Reading the interface of a minibinder for a DUF3016 protein

The target is a DUF3016 domain-containing protein from Noviherbaspirillum, possibly just one domain of it. The binder has 66 residues.

Target sequence: MRYPFIRQFLHSAICGAMLLSSPILFAGETKVSFMEPENFTDARLNRPSGGADRLVLSTMQRHLQQLGERCLPAGETLAIRILDIDLAGQVEWWRGPSGQTRVMREVTWPRIKLSYALQDGTQSGKETQQEISDINYLQESPYVRAESTPLPYERAMLTRWFKQKFCRK

Starting binder: MEIIKRRTRDGITFSLYDGDGAVDVFSPGSASLPPSSRPNARIIIVDDPSLTPDEVIDVAIDAYER

Folding the sequences together gives this model.
């Protein structure tokens, strides 16, 4: 009288195969974290500085993750720590009727301070700190500026930096 | 991208483009040059969709002068 409880156990063991992690192994991964975002210089689109908008942080994180998927070989993980965000332009509440107008000028170029470390296999690389800026950000094409995705200047700046650093020829 | 409003103050031309709040600022005489030969075009971007075109240009003029 050996009834089929052993068969049910074997089927349950097959369910534990965890196939969900297999797709991640085909492209490199970028992990982004934000260090004390309440202290960021200017990370709020429509308010004076003092914290960070969730949309700003999520847009930047998603953009860097997508760059990693395109540029990093499988098995490589890039860890990025965002240390400061100073968005293009500045909220100039005194200029318009709304009090929420962001004005982009030549002297308000975007700056991002970050640190990164590239892990290749089981070995962690050295952590490097860098400030990224684009003093010529107002020369972006009108089509880039008109994109519906937020942060067109910061995304373009980060794309150029990421490609120069991590995208092999 | 099209210019939807233009204003001249003291020989300085402010041209607002459709869609992104971009205001091109042309020094006296430079607005009549072809775009490819205009040196030192300045841009002020007024990012506020609640503003009318006239209000956008008002903000750009104020930001340029101050």
């Amino acid at each position: 009288m050996r009834y089929p409880f052993i068969r049910q156990f074997l089927h349950s063991a097959i369910c534990g195969a965890m196939l969900l992690s297999s797709p991640i192994l085909f492209a490199g991964e970028t992990k982004v974290s934000f260090m004390e975002p309440e202290n960021f210089t200017d990370a709020r689109l429509n308010r004076p500085s003092g914290g960070a908008d969730r949309l700003v942080l999520s847009t930047m994180q998603r953009h860097l993750q997508q760059l990693g998927e395109r540029c990093l070989p499988a098995g490589e993980t890039l860890a990025i720590r965002i240390l400061d965000i100073d968005l293009a332009g500045q909220v100039e509440w005194w200029r318009g009727p709304s009090g929420q107008t962001r004005v982009m000028r030549e002297v308000t170029w975007p700056r991002i301070k970050l640190s990164y470390a590239l892990q290749d296999g089981t070995q962690s690389g050295k952590e490097t700190q860098q400030e990224i800026s684009d003093i010529n950000y107002l020369q972006e094409s009108p089509y880039v500026r008109a994109e519906s995705t937020p942060l067109p200047y910061e995304r373009a700046m980060l794309t150029r930096w990421f490609k120069q650093k991590f995208c092999r020829k | 991208m099209e210019i939807i409003k233009r204003r001249t103050r003291d020989g300085i031309t402010f041209s607002l483009y459709d869609g992104d709040g971009a205001v091109d600022v042309f020094s006296p005489g430079s607005a009549s040059l072809p775009p490819s030969s205009r040196p030192n075009a300045r841009i002020i971007i007024v990012d506020d969709p609640s503003l009318t075109p006239d209000e956008v240009i008002d903000v750009a003029i104020d930001a340029y002068e101050r």

The site centres on a target strand, Arg102 to Arg105, which pairs with the binder's fourth strand. Around it lie a target loop carrying Arg95 and Pro97 and a patch formed by Leu138, Arg145 and Tyr153. All structures and binding effects here come from computer prediction, with no laboratory measurement.

Each variant changes the binder and is compared with the current lead, initially the starting design.

1. Q: Ala41, in the binder's fourth strand, has no lasting contact with the target. If we change Ala41 to Lys, do we lose predicted affinity? A: No, we gain it, and this variant becomes the current lead. Lys41 makes no lasting contact either, and binder Asp20 stops packing against target Arg145, so the contacts leave the gain unexplained.

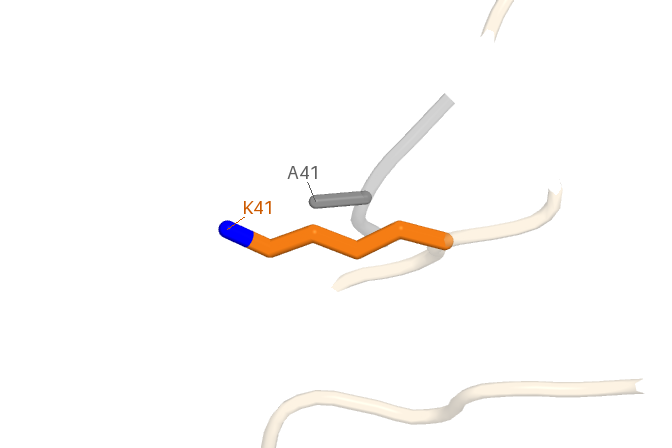
Ala41 to Lys, with no target residue near enough to draw; close-ups show old side chains in gray, new ones in orange and target residues in blue. The close-ups each come from a single predicted structure, whose polar contacts are dashed; the text counts only contacts that most of the models share.

2. Q: Loop residue Asp48 hydrogen-bonds to target Ser98 and Thr101. Helix residue Asp62 forms a salt bridge with target Arg95, which Arg66 only grazes. If we changed Asp48 to Tyr, Asp62 to Tyr and Arg66 to Asp, would modelled binding suffer? A: Yes, severely. No reliable complex emerges. Replacing small polar partners with bulky rings is a plausible cause, though the changes cannot be separated.

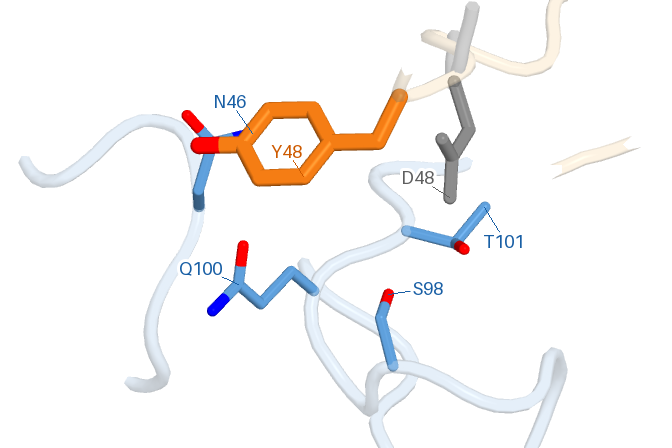
Asp48 to Tyr, beside target Asn46, Ser98, Gln100 and Thr101.

3. Q: Strand residue Arg42 forms a salt bridge with target Glu106, and helix residue Ala63 rests against target Arg95. True or false: changing Arg42 to Glu and Ala63 to Arg favors predicted binding. A: False; it strongly disfavors it, leaving no trustworthy placement. Each new side chain would face its own charge, so repulsion may contribute, as may crowding at 63.

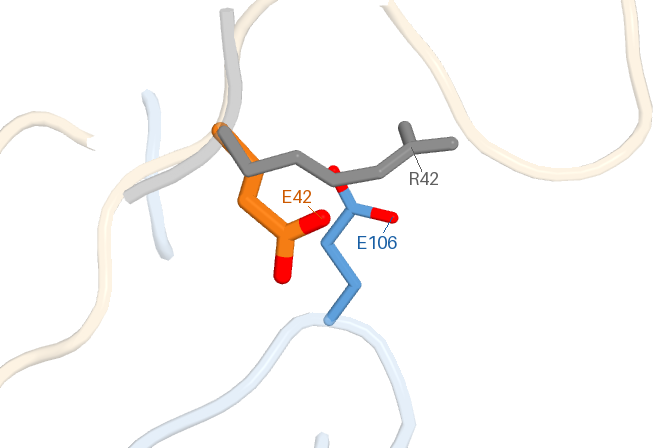
Arg42 to Glu near target Glu106, with the variant overlaid on the earlier pose.

4. Q: Pro34 lies in a loop without steady target contact. If we change Pro34 to Asp, do we lose computed affinity? A: No, it is roughly kept, and the lead stands. Asp34 also stays clear of the target, which probably explains the tolerance.

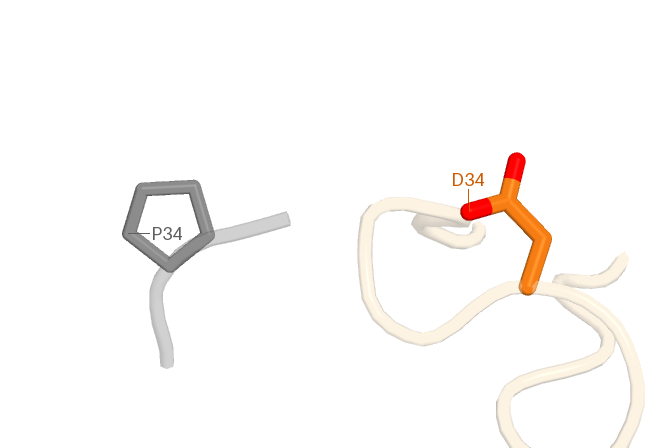
Pro34 to Asp, with the old binder overlaid on the new pose and no target residue near enough to draw.

5. Q: Loop residue Leu51 lies against target Pro97. If we changed Leu51 to Ile, would predicted binding suffer? A: No, it would hold about steady, so Leu stays. Ile51 meets the same proline, suggesting that either branched hydrocarbon suits this ring.

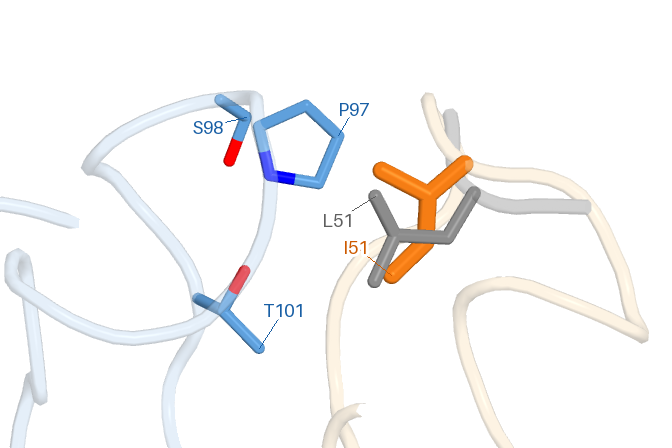
Leu51 to Ile, beside target Pro97, Ser98 and Thr101.

6. Q: Strand residue Asp47 pairs its backbone with target Arg102 and leans against that residue, while terminal Arg66 brushes target Arg95. True or false: changing Asp47 to Gln and Arg66 to Glu favors modelled binding. A: True, and both changes enter the current lead. Gln47 keeps the pairing, packs against target Met104 and makes a backbone hydrogen bond to target Asn46. Glu66 forms a salt bridge with Arg95. Turning like charges into opposite ones is an attractive explanation, but either change could contribute.

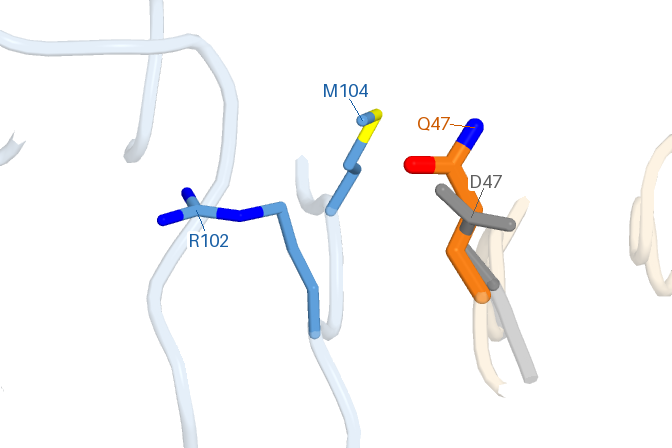
Asp47 to Gln, beside target Arg102 and Met104.

7. Q: Leu51 touches target Pro97, and helix residue Val59 touches target Arg95. If we change Leu51 to Met and Val59 to Pro, do we lose predicted affinity? A: Yes, it falls sharply. Met51 only skims the target loop. Pro59 still meets Arg95, but hydrogen bonds from binder Asp48 to target Ser98 and from binder Asp62 to Arg95 disappear. Proline lacks a backbone NH and may distort the helix, although Met51 could share the blame.

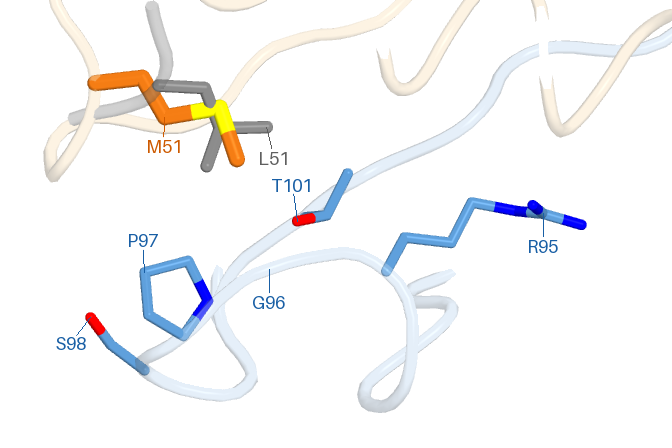
Leu51 to Met, beside target Arg95, Gly96, Pro97, Ser98 and Thr101.

8. Q: Ala22, in the third strand, has no steady contact; Arg42 bridges to target Glu106; Gln47 meets target Arg102, Met104 and Asn46. If we changed Ala22 to Arg, Arg42 to Tyr and Gln47 to Asp, would computed binding suffer? A: No, it would stay much the same, and the lead is retained. Arg22 finds no stable partner, Tyr42 hardly reaches Glu106, and Asp47 keeps the backbone pairing. The Glu106 salt bridge seems dispensable, unless the other changes compensate.

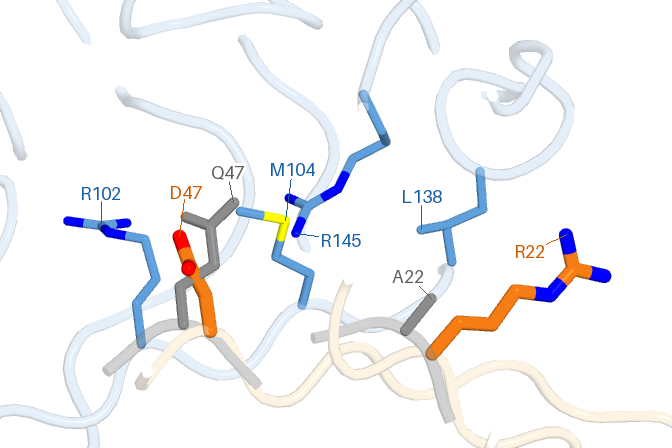
Gln47 to Asp and Ala22 to Arg, with target Arg102, Met104, Leu138 and Arg145.

9. Q: Strand residue Ile45 pairs its backbone with target Met104 and nestles among Met104, Leu138 and Tyr153. Binder Val46 grazes target Thr101 and Arg102. True or false: changing Ile45 to Leu and Val46 to Ile favors predicted binding. A: False; it disfavors it. Leu45 keeps its partners and adds target Arg145, while Ile46 reaches target Val103. Extra contact does not explain a loss; perhaps leucine, lacking isoleucine's beta branch, suits the strand less well.

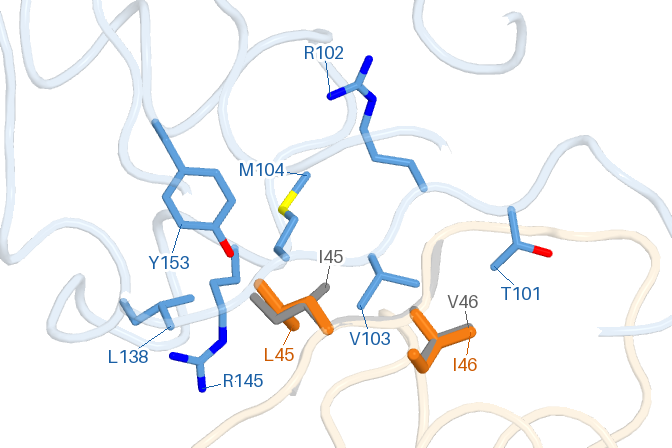
Ile45 to Leu and Val46 to Ile, with target Thr101 to Met104, Leu138, Arg145 and Tyr153.

10. Q: On the helix, Glu55 lightly touches target Pro97 and Ala63 sits against target Arg95. If we change Glu55 to Ile and Ala63 to Asp, do we lose modelled affinity? A: Yes, heavily, and no dependable complex is found. An acid near arginine sounds appealing, but position 63 may be too enclosed for a larger, charged group. Ile55 could also be responsible.

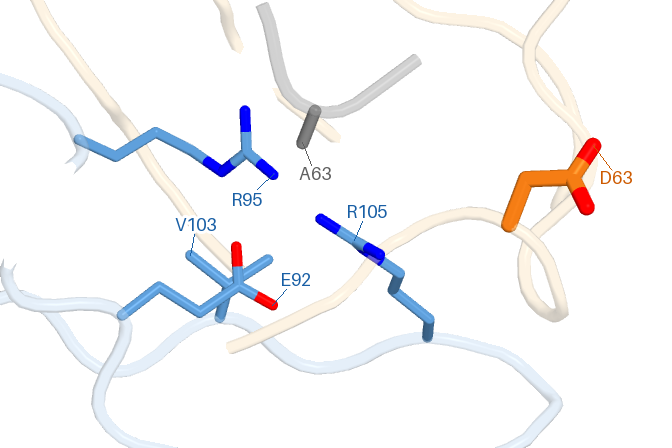
Ala63 to Asp, overlaid on the earlier pose, with target Glu92, Arg95, Val103 and Arg105.

11. Q: Ala63 presents just a methyl group to target Arg95. If we changed Ala63 to Leu, would predicted binding suffer? A: Yes, it would. Leu63 touches Arg95 and target Val103, but binder Ile43 and Ile45 leave target Leu138, and binder Val59 leaves Arg95. With this change isolated, the likely lesson is that bulk here pushes the binder out of position.

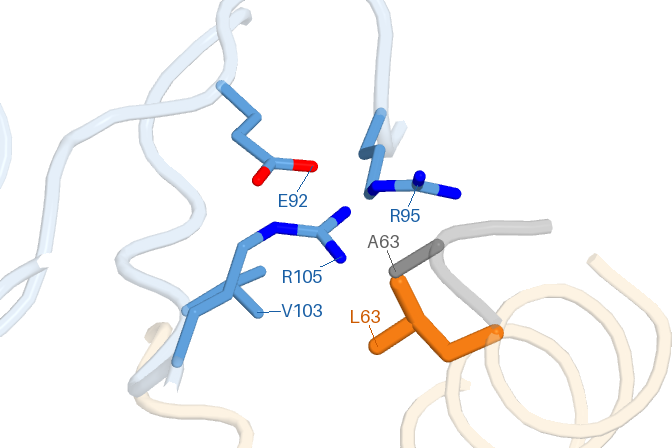
Ala63 to Leu, among target Glu92, Arg95, Val103 and Arg105.

12. Q: Arg42 pairs with target Glu106, Ile45 fills the target's Met104, Leu138 and Tyr153 patch, and Ala63 meets target Arg95. True or false: changing Arg42 to Leu, Ile45 to Leu and Ala63 to Leu favors computed binding. A: False; it greatly disfavors it. Leu42 has no steady partner, Leu45 retains only Met104, and Leu63 again reaches target Val103. The drop exceeds that of Leu63 alone, suggesting that the strand changes add to the cost.

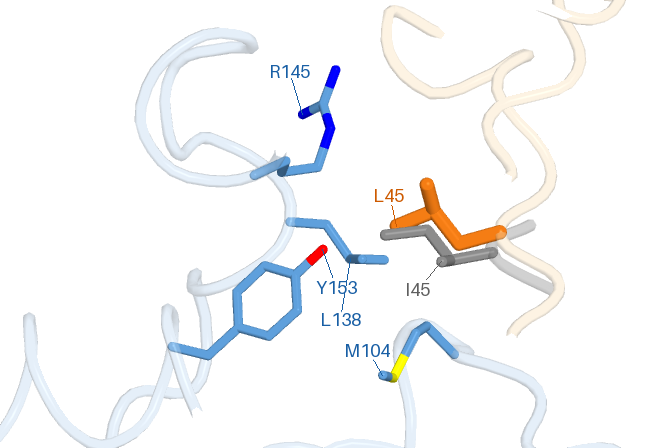
Ile45 to Leu, with target Met104, Leu138, Arg145 and Tyr153.

13. Q: Ile45 occupies that same largely hydrophobic patch, while Val46 skims target Thr101 and Arg102. If we change Ile45 to Lys and Val46 to Tyr, do we lose predicted affinity? A: Yes, drastically, with no credible docking. Lysine would bring positive charge into a greasy spot near target Arg145, and tyrosine may crowd the strand pairing; either could suffice.

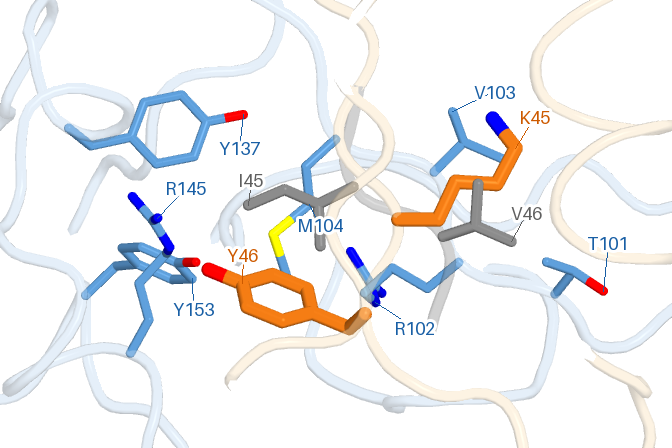
Ile45 to Lys and Val46 to Tyr, overlaid on the earlier pose, with target Thr101 to Met104, Tyr137, Arg145 and Tyr153.

14. Q: Asp62 holds target Arg95 through packing, a salt bridge and a backbone hydrogen bond. If we changed Asp62 to Glu, would modelled binding suffer? A: No, it would hold about level, and Asp stays. Glu62 preserves these interactions, so the site apparently accepts an acid of either length.

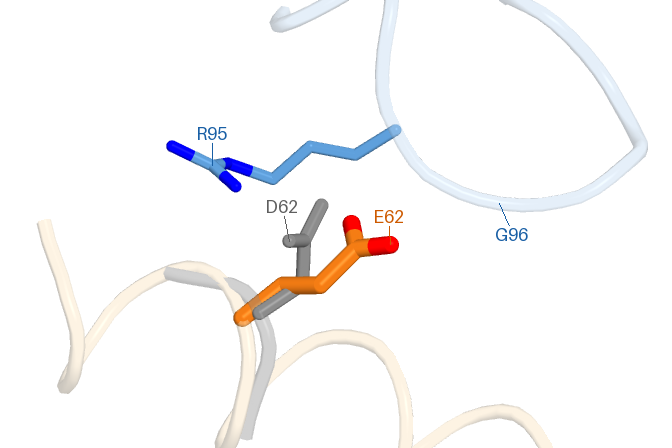
Asp62 to Glu, beside target Arg95 and Gly96.

15. Q: Loop residue Asp20 forms a salt bridge with target Arg145, and Glu55 grazes target Pro97. True or false: changing Asp20 to Pro and Glu55 to Asp favors predicted binding. A: False; it is essentially unaffected, and the lead stands. Pro20 lies against target Arg145 and Ala146, Asp55 settles against Pro97, and binder Ile45 loses target Tyr153. New packing may offset the lost interactions.

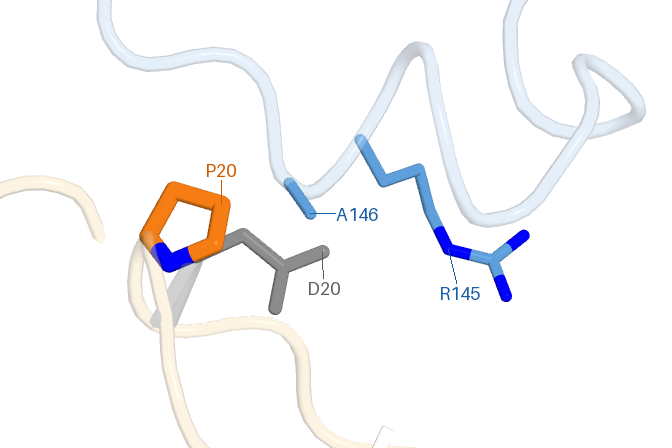
Asp20 to Pro, beside target Arg145 and Ala146.

16. Q: Ala22 lacks a steady partner, strand residue Ile44 brushes target Val103 and Met104, and Gln47 meets target Arg102, Met104 and Asn46. If we change Ala22 to Arg, Ile44 to Leu and Gln47 to Ala, do we lose computed affinity? A: No, we gain it, and all three are adopted. Arg22 packs against target Arg145 despite their like charges, Leu44 packs against target Arg105, and Ala47 keeps the Arg102 pairing. Binder Ala63 gains a backbone hydrogen bond to Arg105. Closer packing along these arginines may help, but no change can be credited alone.

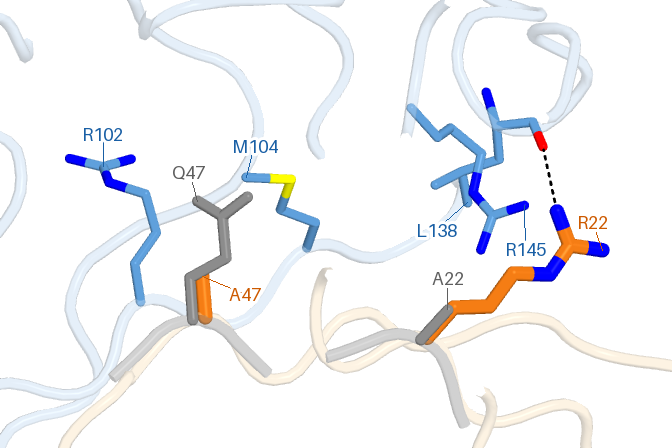
Gln47 to Ala and Ala22 to Arg, with target Arg102, Met104, Leu138 and Arg145.

This last variant is the best overall, with a confidently modelled interface and far better predicted binding than the start. It carries Arg22, Lys41, Leu44, Ala47 and Glu66.

Final binder: MEIIKRRTRDGITFSLYDGDGRVDVFSPGSASLPPSSRPNKRILIVADPSLTPDEVIDVAIDAYEE

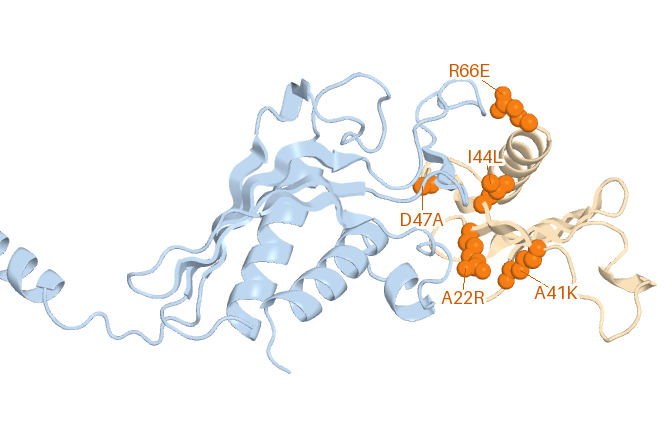
The final complex, with the target pale blue, the binder pale orange and side chains that differ from the start as orange spheres.

What does this target want? The predictions favor a binder strand whose positions 45 and 47 pair with the backbone of target Met104 and Arg102. Isoleucine at 45 suits the target's Met104, Leu138 and Tyr153 patch, while 47 accepts Asp, Gln or Ala. The best design also lays Leu44 and Arg22 against target arginines and keeps Lys41, whose benefit is unexplained.

At target Arg95, the predictions favor acids at binder positions 62 and 66, valine at 59 and a small alanine at 63. Further along that target loop, binder Asp48 supplies hydrogen bonds and Leu or Ile at 51 covers Pro97. The salt bridges from binder positions 20 and 42 appear negotiable.

The clearest thing to avoid is bulk at 63. Charge at 45 or 63, an acid at 42, proline at 59 and tyrosine at 46, 48 or 62 also accompany large predicted losses, though always alongside other changes.